The site on the growth inhibitor PemK, from an unclassified Desulfovibrio, poses a problem of mixed chemistry. Aliphatic and aromatic side chains lie among hydroxyl groups and charges of both signs, spread over strand, loop and helix. A binder has to cover the nonpolar parts while leaving the polar ones a partner or access to water. The candidate here is a helical minibinder of 65 residues. All structures and binding effects described below are computed predictions, not measurements.

Target sequence: MVTFTVGTVVTVPFPFTDQSNAKIRPAIVLSVPGSNDCILCAVTSSSRWGSDSVSIKPENFKDGQLRKQESFALPAKLLTADNKILRRIGKLREEKTKELLAATRSLF

Starting binder: HRSAYEQGLDYLRRELRKHRGSRRAANRIEAGISLFERLFGGEPKVSERAVRRFLRVFRADLARQ

Folding the sequences together gives this model.
Amino acid sequence: MVTFTVGTVVTVPFPFTDQSNAKIRPAIVLSVPGSNDCILCAVTSSSRWGSDSVSIKPENFKDGQLRKQESFALPAKLLTADNKILRRIGKLREEKTKELLAATRSLF
Amino acid sequence: HRSAYEQGLDYLRRELRKHRGSRRAANRIEAGISLFERLFGGEPKVSERAVRRFLRVFRADLARQ
Repeated sequence: MVTFTVGTVVTVPFPFTDQSNAKIRPAIVLSVPGSNDCILCAVTSSSRWGSDSVSIKPENFKDGQLRKQESFALPAKLLTADNKILRRIGKLREEKTKELLAATRSLF
Repeated sequence: HRSAYEQGLDYLRRELRKHRGSRRAANRIEAGISLFERLFGGEPKVSERAVRRFLRVFRADLARQ
């Protein structure tokens, strides 16, 4: 069984099913229960989400990377997904992970 | 006297017990509990409003498609 940690950056099929032609999207793991599902924060390359987004840059990775020089985590766009459909890309540094969690908390 | 945090966590745990016969529902509720604890655990002043908003979003499906 593959498990992920909070702050892990993954790819996930969109929509979160095994449907053919699903597009692959980046996301960040925000919580990991002890079993099969993760809660993910969506990631986009578009900056039009304004102050509700969290900037992700190469220096924010402990390991791995995204293709773009800058991407945006969207704490208002939370998703649940089965661990089986996720593929690990990398891991954010602790400082950025804490920033993302704080931004998510502030939405409530 | 229970804090807003403790009341929210108790609600989610009751939902988990209610749905223990459904693997899919139980998995989603466990994920919701994990996020709730990650966001609000250890915070000294968790407002009732913040908890109610989280529970409303949770019931509306945190992974809304």

In the starting model, binder helix 2 lays A31 and L35 against target I39, while its R38, L39 and F40 reach the target's C-terminal stretch. Binder helix 3 gathers A50, R53, F54 and V57 around target F108. From the loop between these helices, binder E43 forms a salt bridge with target R105. Each step makes one replacement in the current lead, initially this starting design.

Step 1 is L39->Y, in helix 2, and by the model the variant is less likely to bind. The leucine rests against target T104, R105 and F108, whereas the tyrosine variant cannot be placed reliably on the target. A longer, rigid ring tipped with a hydroxyl may fit poorly among those neighbours. L39 stays.

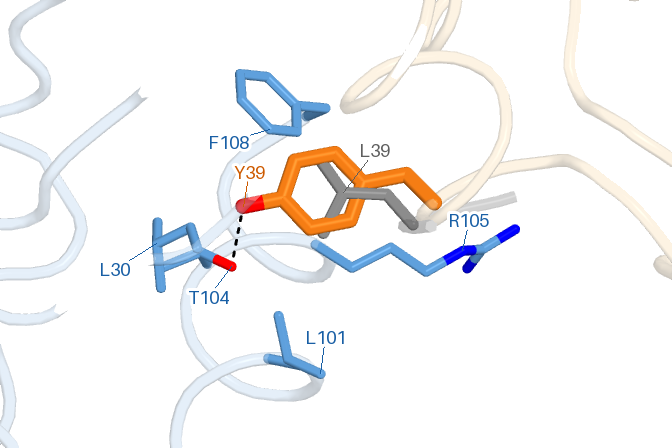
L39->Y near target L30, L101, T104, R105 and F108, with the old side chain in gray, the new one in orange and the target's residues in blue. These views use one predicted model apiece and draw its polar contacts as dashes; the text counts only contacts that most of the models share.

Step 2, F54->L in helix 3, lowers the predicted likelihood of binding. The phenylalanine lies against target F108, and with leucine the model finds no dependable arrangement of the complex. Both side chains are hydrophobic, so the ring's size or shape probably matters. The current lead keeps F54.

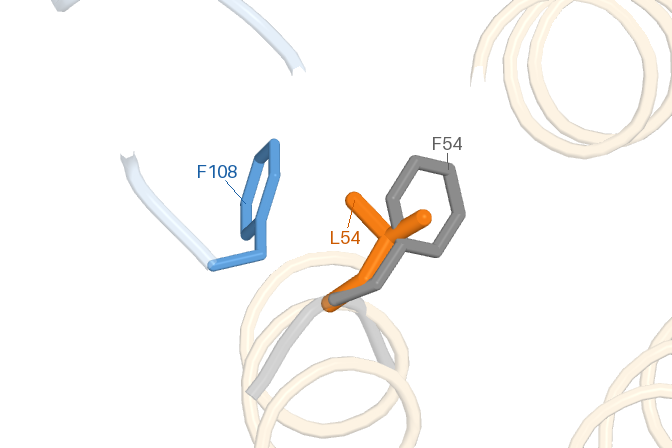
F54->L beside target F108, with the variant laid onto the earlier design's pose.

Step 3 tries A31->W in helix 2, and binding becomes less likely in the model. Alanine's methyl group sits on target I39. The variant's position is too uncertain to assign contacts, but a bulky indole plausibly lacks room where the helix runs so close to the target. The alanine is retained.

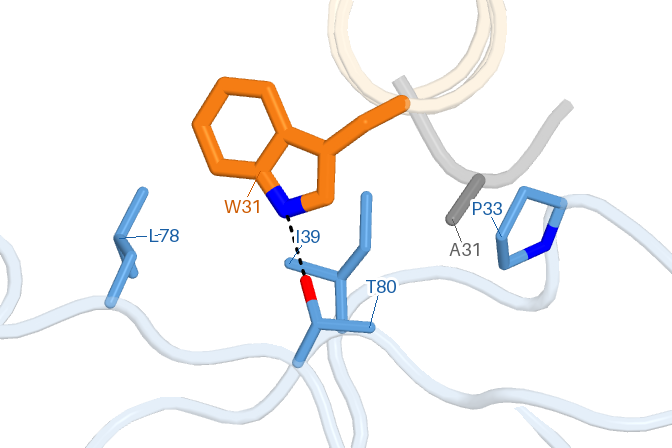
A31->W with target P33, I39, L78 and T80.

Step 4 makes F40->L, also in helix 2, and the model rates the result less likely to bind. F40 meets target R105 and F108, while the leucine variant has no well-defined binding mode. A flat ring can lie along both an arginine and another ring, which a branched aliphatic group may do less well. The replacement is dropped.

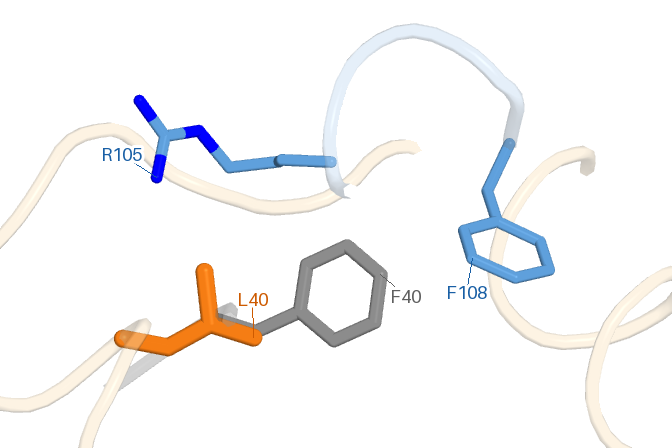
F40->L beside target R105 and F108, with the variant superimposed on the earlier design's pose.

Step 5, Q65->A at the binder's C-terminus, leaves the predicted chance of binding about the same. The glutamine only grazes target F16, and alanine holds no lasting contact, so there seems to be little to lose. Q65 remains in the current lead.

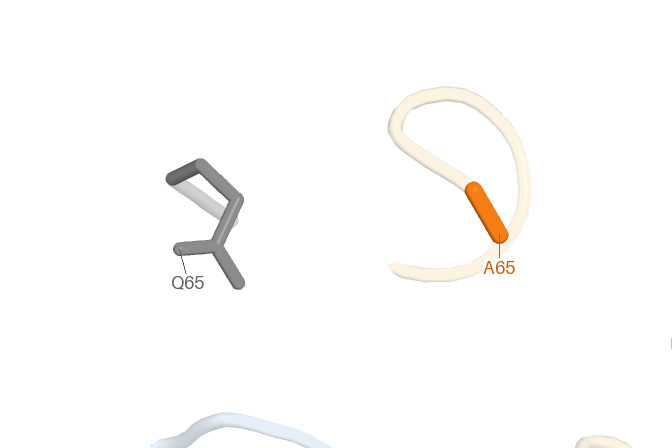
Q65->A, with the old binder laid onto the new pose and no target residue close enough to draw.

Step 6 is R28->K in helix 2, which the model finds about as likely to bind as the current lead. Arginine brushes target D37 and T80, while lysine settles against T80. The positive charge is preserved, and the shift in contact brings no evident benefit. The lysine is not adopted.

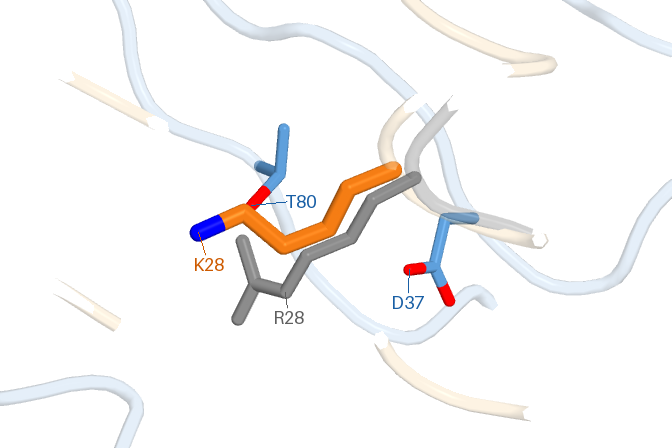
R28->K with target D37 and T80.

Step 7, A63->R in helix 3, makes no real difference to the prediction. Neither side chain engages the target consistently, which suggests that the added charge has no partner there. A63 stays.

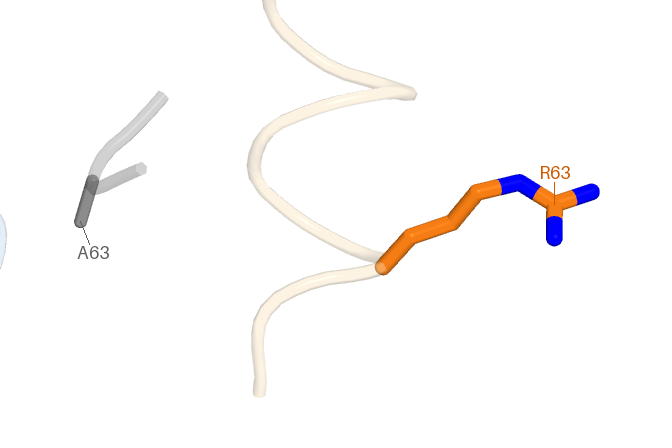
A63->R, with the old binder superimposed on the new pose and no target residue within drawing range.

Step 8 makes R38->I in helix 2, and the variant is more likely to bind, by the model. The arginine lies against target V6 and L101, both nonpolar. Isoleucine keeps those contacts and adds target S31. A compact hydrocarbon probably suits this patch better, since it covers the surface without drawing a charge away from water or immobilizing a long, flexible chain. The I38 variant becomes the current lead.

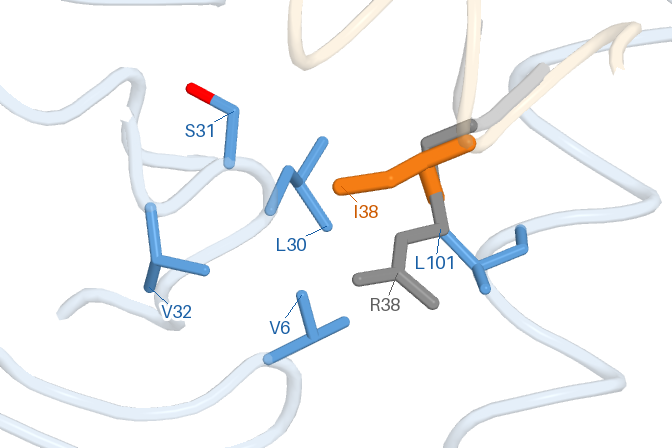
R38->I among target V6, L30, S31, V32 and L101.

Step 9 is G32->W in helix 2, and the model judges binding far more likely. Glycine hardly reaches target I39, whereas tryptophan presses against it, and neighbouring binder A31 gains a contact with target C38. The indole appears to fill space that glycine leaves empty, and removing a glycine may also steady the helix. The contrast with tryptophan at position 31 is instructive: consecutive helical residues point about 100 degrees apart, so they can face very different amounts of room. W32 joins I38 in the current lead.

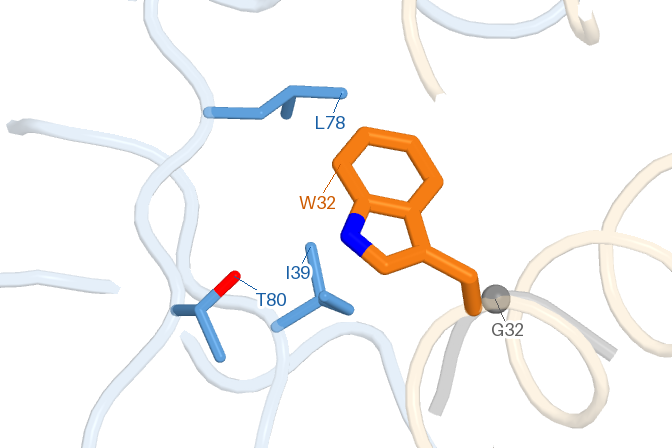
G32->W with target I39, L78 and T80.

Step 10, R64->A in helix 3, leaves the modelled likelihood of binding essentially unchanged. There is no persistent contact with the target before or after, in keeping with the indifference of binder positions 63 and 65. R64 is retained.

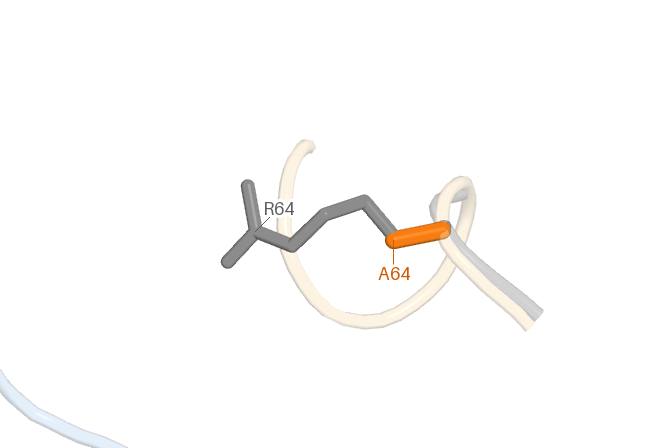
R64->A, with no target residue near enough to be shown.

Step 11 tries F40->Q in helix 2, giving a design that is far less likely to bind, by the model. Phenylalanine contacts both target R105 and F108, but glutamine loses R105 and only skims F108. Together with the leucine result, this suggests that the position needs a broad aromatic face, which neither an amide nor a smaller hydrocarbon supplies. F40 stays.

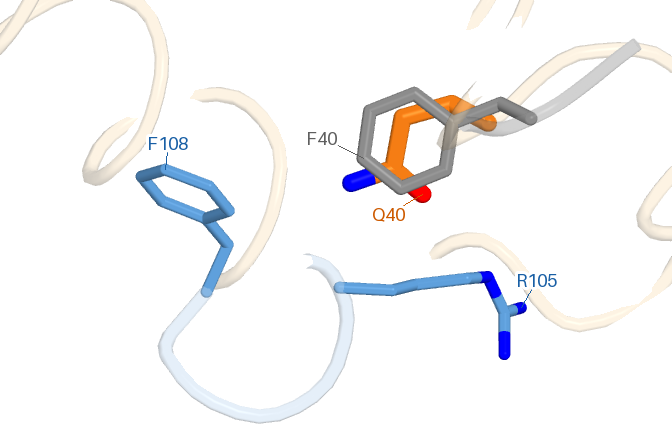
F40->Q beside target R105 and F108.

Step 12 is A50->F in helix 3, and the predicted likelihood of binding falls sharply. Both residues touch target F108, and binder R53 even gains a hydrogen bond to that residue's backbone, so the contacts do not explain the loss. Crowding in the cluster around F108 is one possibility. The current lead keeps A50.

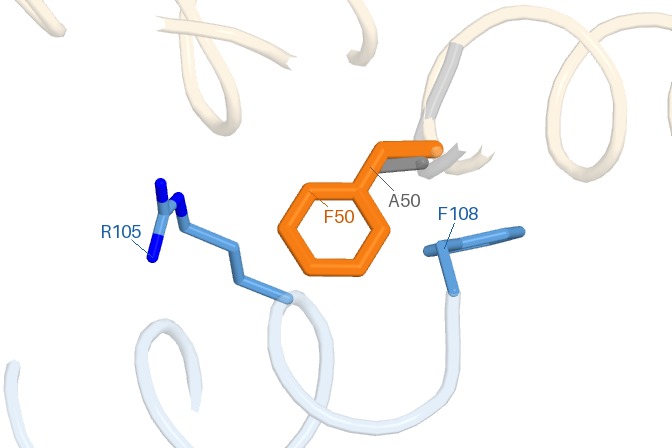
A50->F with target R105 and F108.

Step 13, R53->L in helix 3, makes binding less likely in the model. Leucine lies against target F108 just as arginine does, leaving no obvious cause in the contacts. Because F108 ends the target chain, a positive charge may be useful near its terminal carboxylate, though this is conjecture. R53 remains.

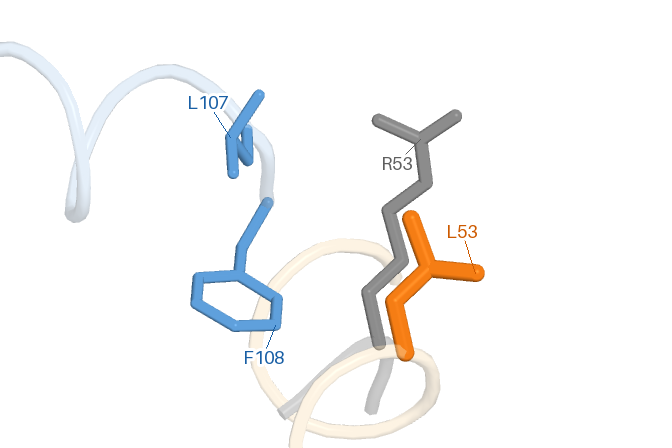
R53->L near target L107 and F108.

Step 14 makes L35->V in helix 2, and the model considers this variant less likely to bind. Leucine rests on target L30 and I39. Valine keeps both and adds target S31, which binder S34 now touches as well, so lost partners cannot account for the result. The shorter, beta-branched valine may fill the space less well, and it is generally less favorable in a helix. L35 is kept.

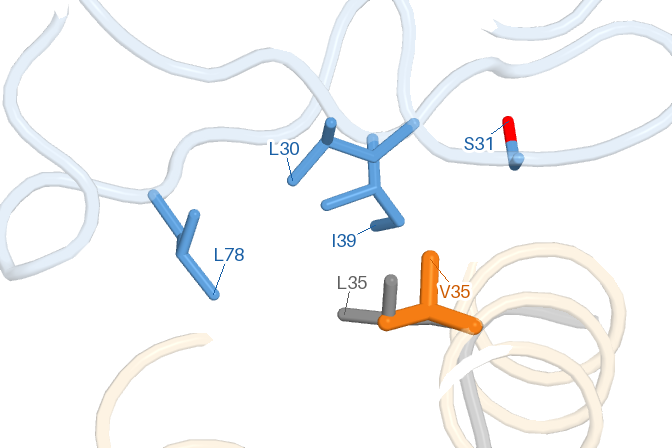
L35->V among target L30, S31, I39 and L78.

Step 15 is R28->S in helix 2, and binding is predicted to be about as likely as before. In the current lead the arginine leans on target T80, while serine makes only glancing contact with T80 and D37. Neither the length nor the charge seems to count for much. The serine is not carried forward.

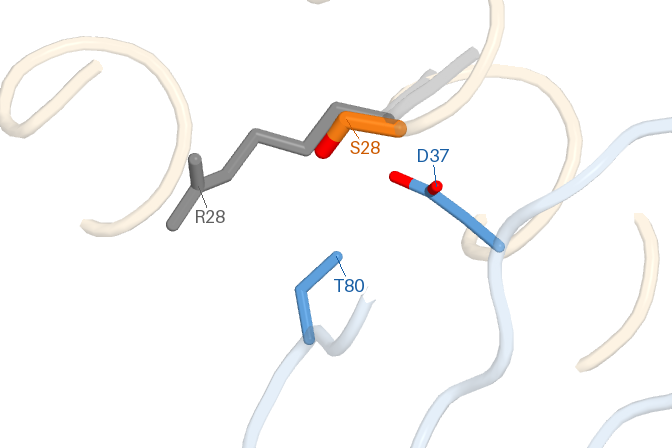
R28->S with target D37 and T80.

Step 16, F54->W in helix 3, leaves the design far less likely to bind, by the model. Tryptophan still meets target F108, as phenylalanine does, but binder L39 loses its own contact with that residue. The larger ring may disturb the surrounding cluster. With leucine also unfavorable, position 54 appears to need a close match in size and shape. F54 stays.

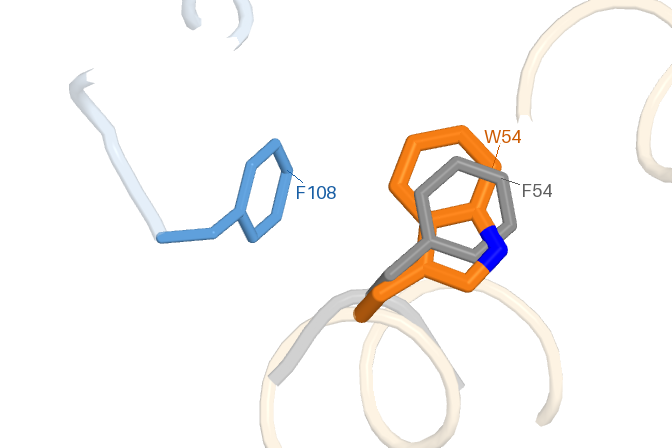
F54->W beside target F108.

Step 17 tries R28->A in helix 2, with no appreciable change in the computed likelihood of binding. Arginine's contact with target T80 gives way to a hydrogen bond from the alanine's backbone to target D37. Lysine, serine and alanine all fare about as well as arginine, so this side chain probably contributes little. The current lead is unchanged.

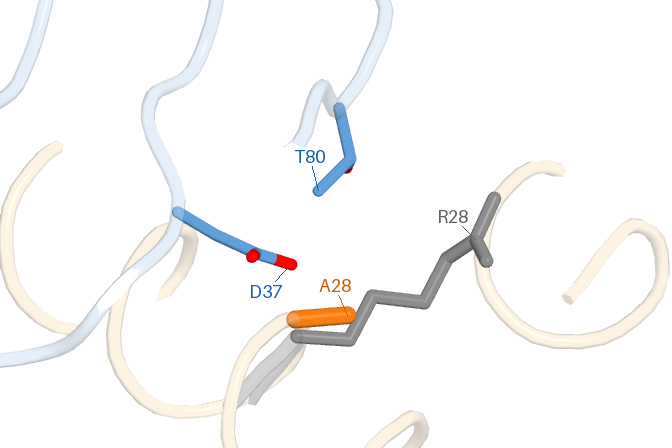
R28->A with target D37 and T80.

The best design overall is the one from step 9, carrying R38->I and G32->W. By the model it is far more likely to bind than the starting binder, and its interface is predicted with confidence.

Final binder: HRSAYEQGLDYLRRELRKHRGSRRAANRIEAWISLFEILFGGEPKVSERAVRRFLRVFRADLARQ

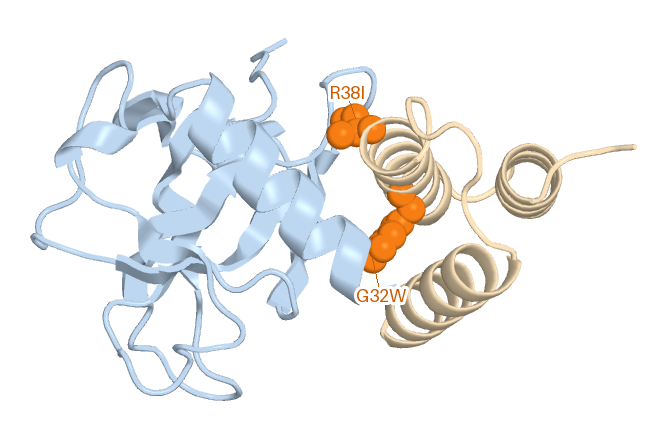
The whole final complex, with the target in pale blue, the binder in pale orange and the changed side chains, I38 and W32, as orange spheres.

The predictions favor a binder that fits two nonpolar areas closely. The first runs across target I39, L30 and L101 and is covered by binder helix 2. It takes a small alanine at position 31, a large tryptophan at 32, leucine at 35, and isoleucine in preference to arginine at 38. The second centres on target F108, surrounded by binder L39, F40, A50, R53, F54 and V57. Here the model prefers phenylalanine at 40 and 54, leucine at 39, a small residue at 50 and arginine at 53. Polar contacts border these areas, with binder E43 paired to target R105, binder S34 hydrogen-bonded to the backbone of target V32, and binder D61 to target T80, although no replacement tests their worth.

Binder positions 28 and 63 to 65 tolerate the changes tried but show no predicted gain. The changes to avoid, by the model, are extra bulk at 31, 39, 50 or 54, loss of the ring at 40 or 54, shortening to valine at 35, and leucine at 53. Added bulk is favored at position 32, where the starting helix faces a nonpolar target residue and has no side chain with which to cover it.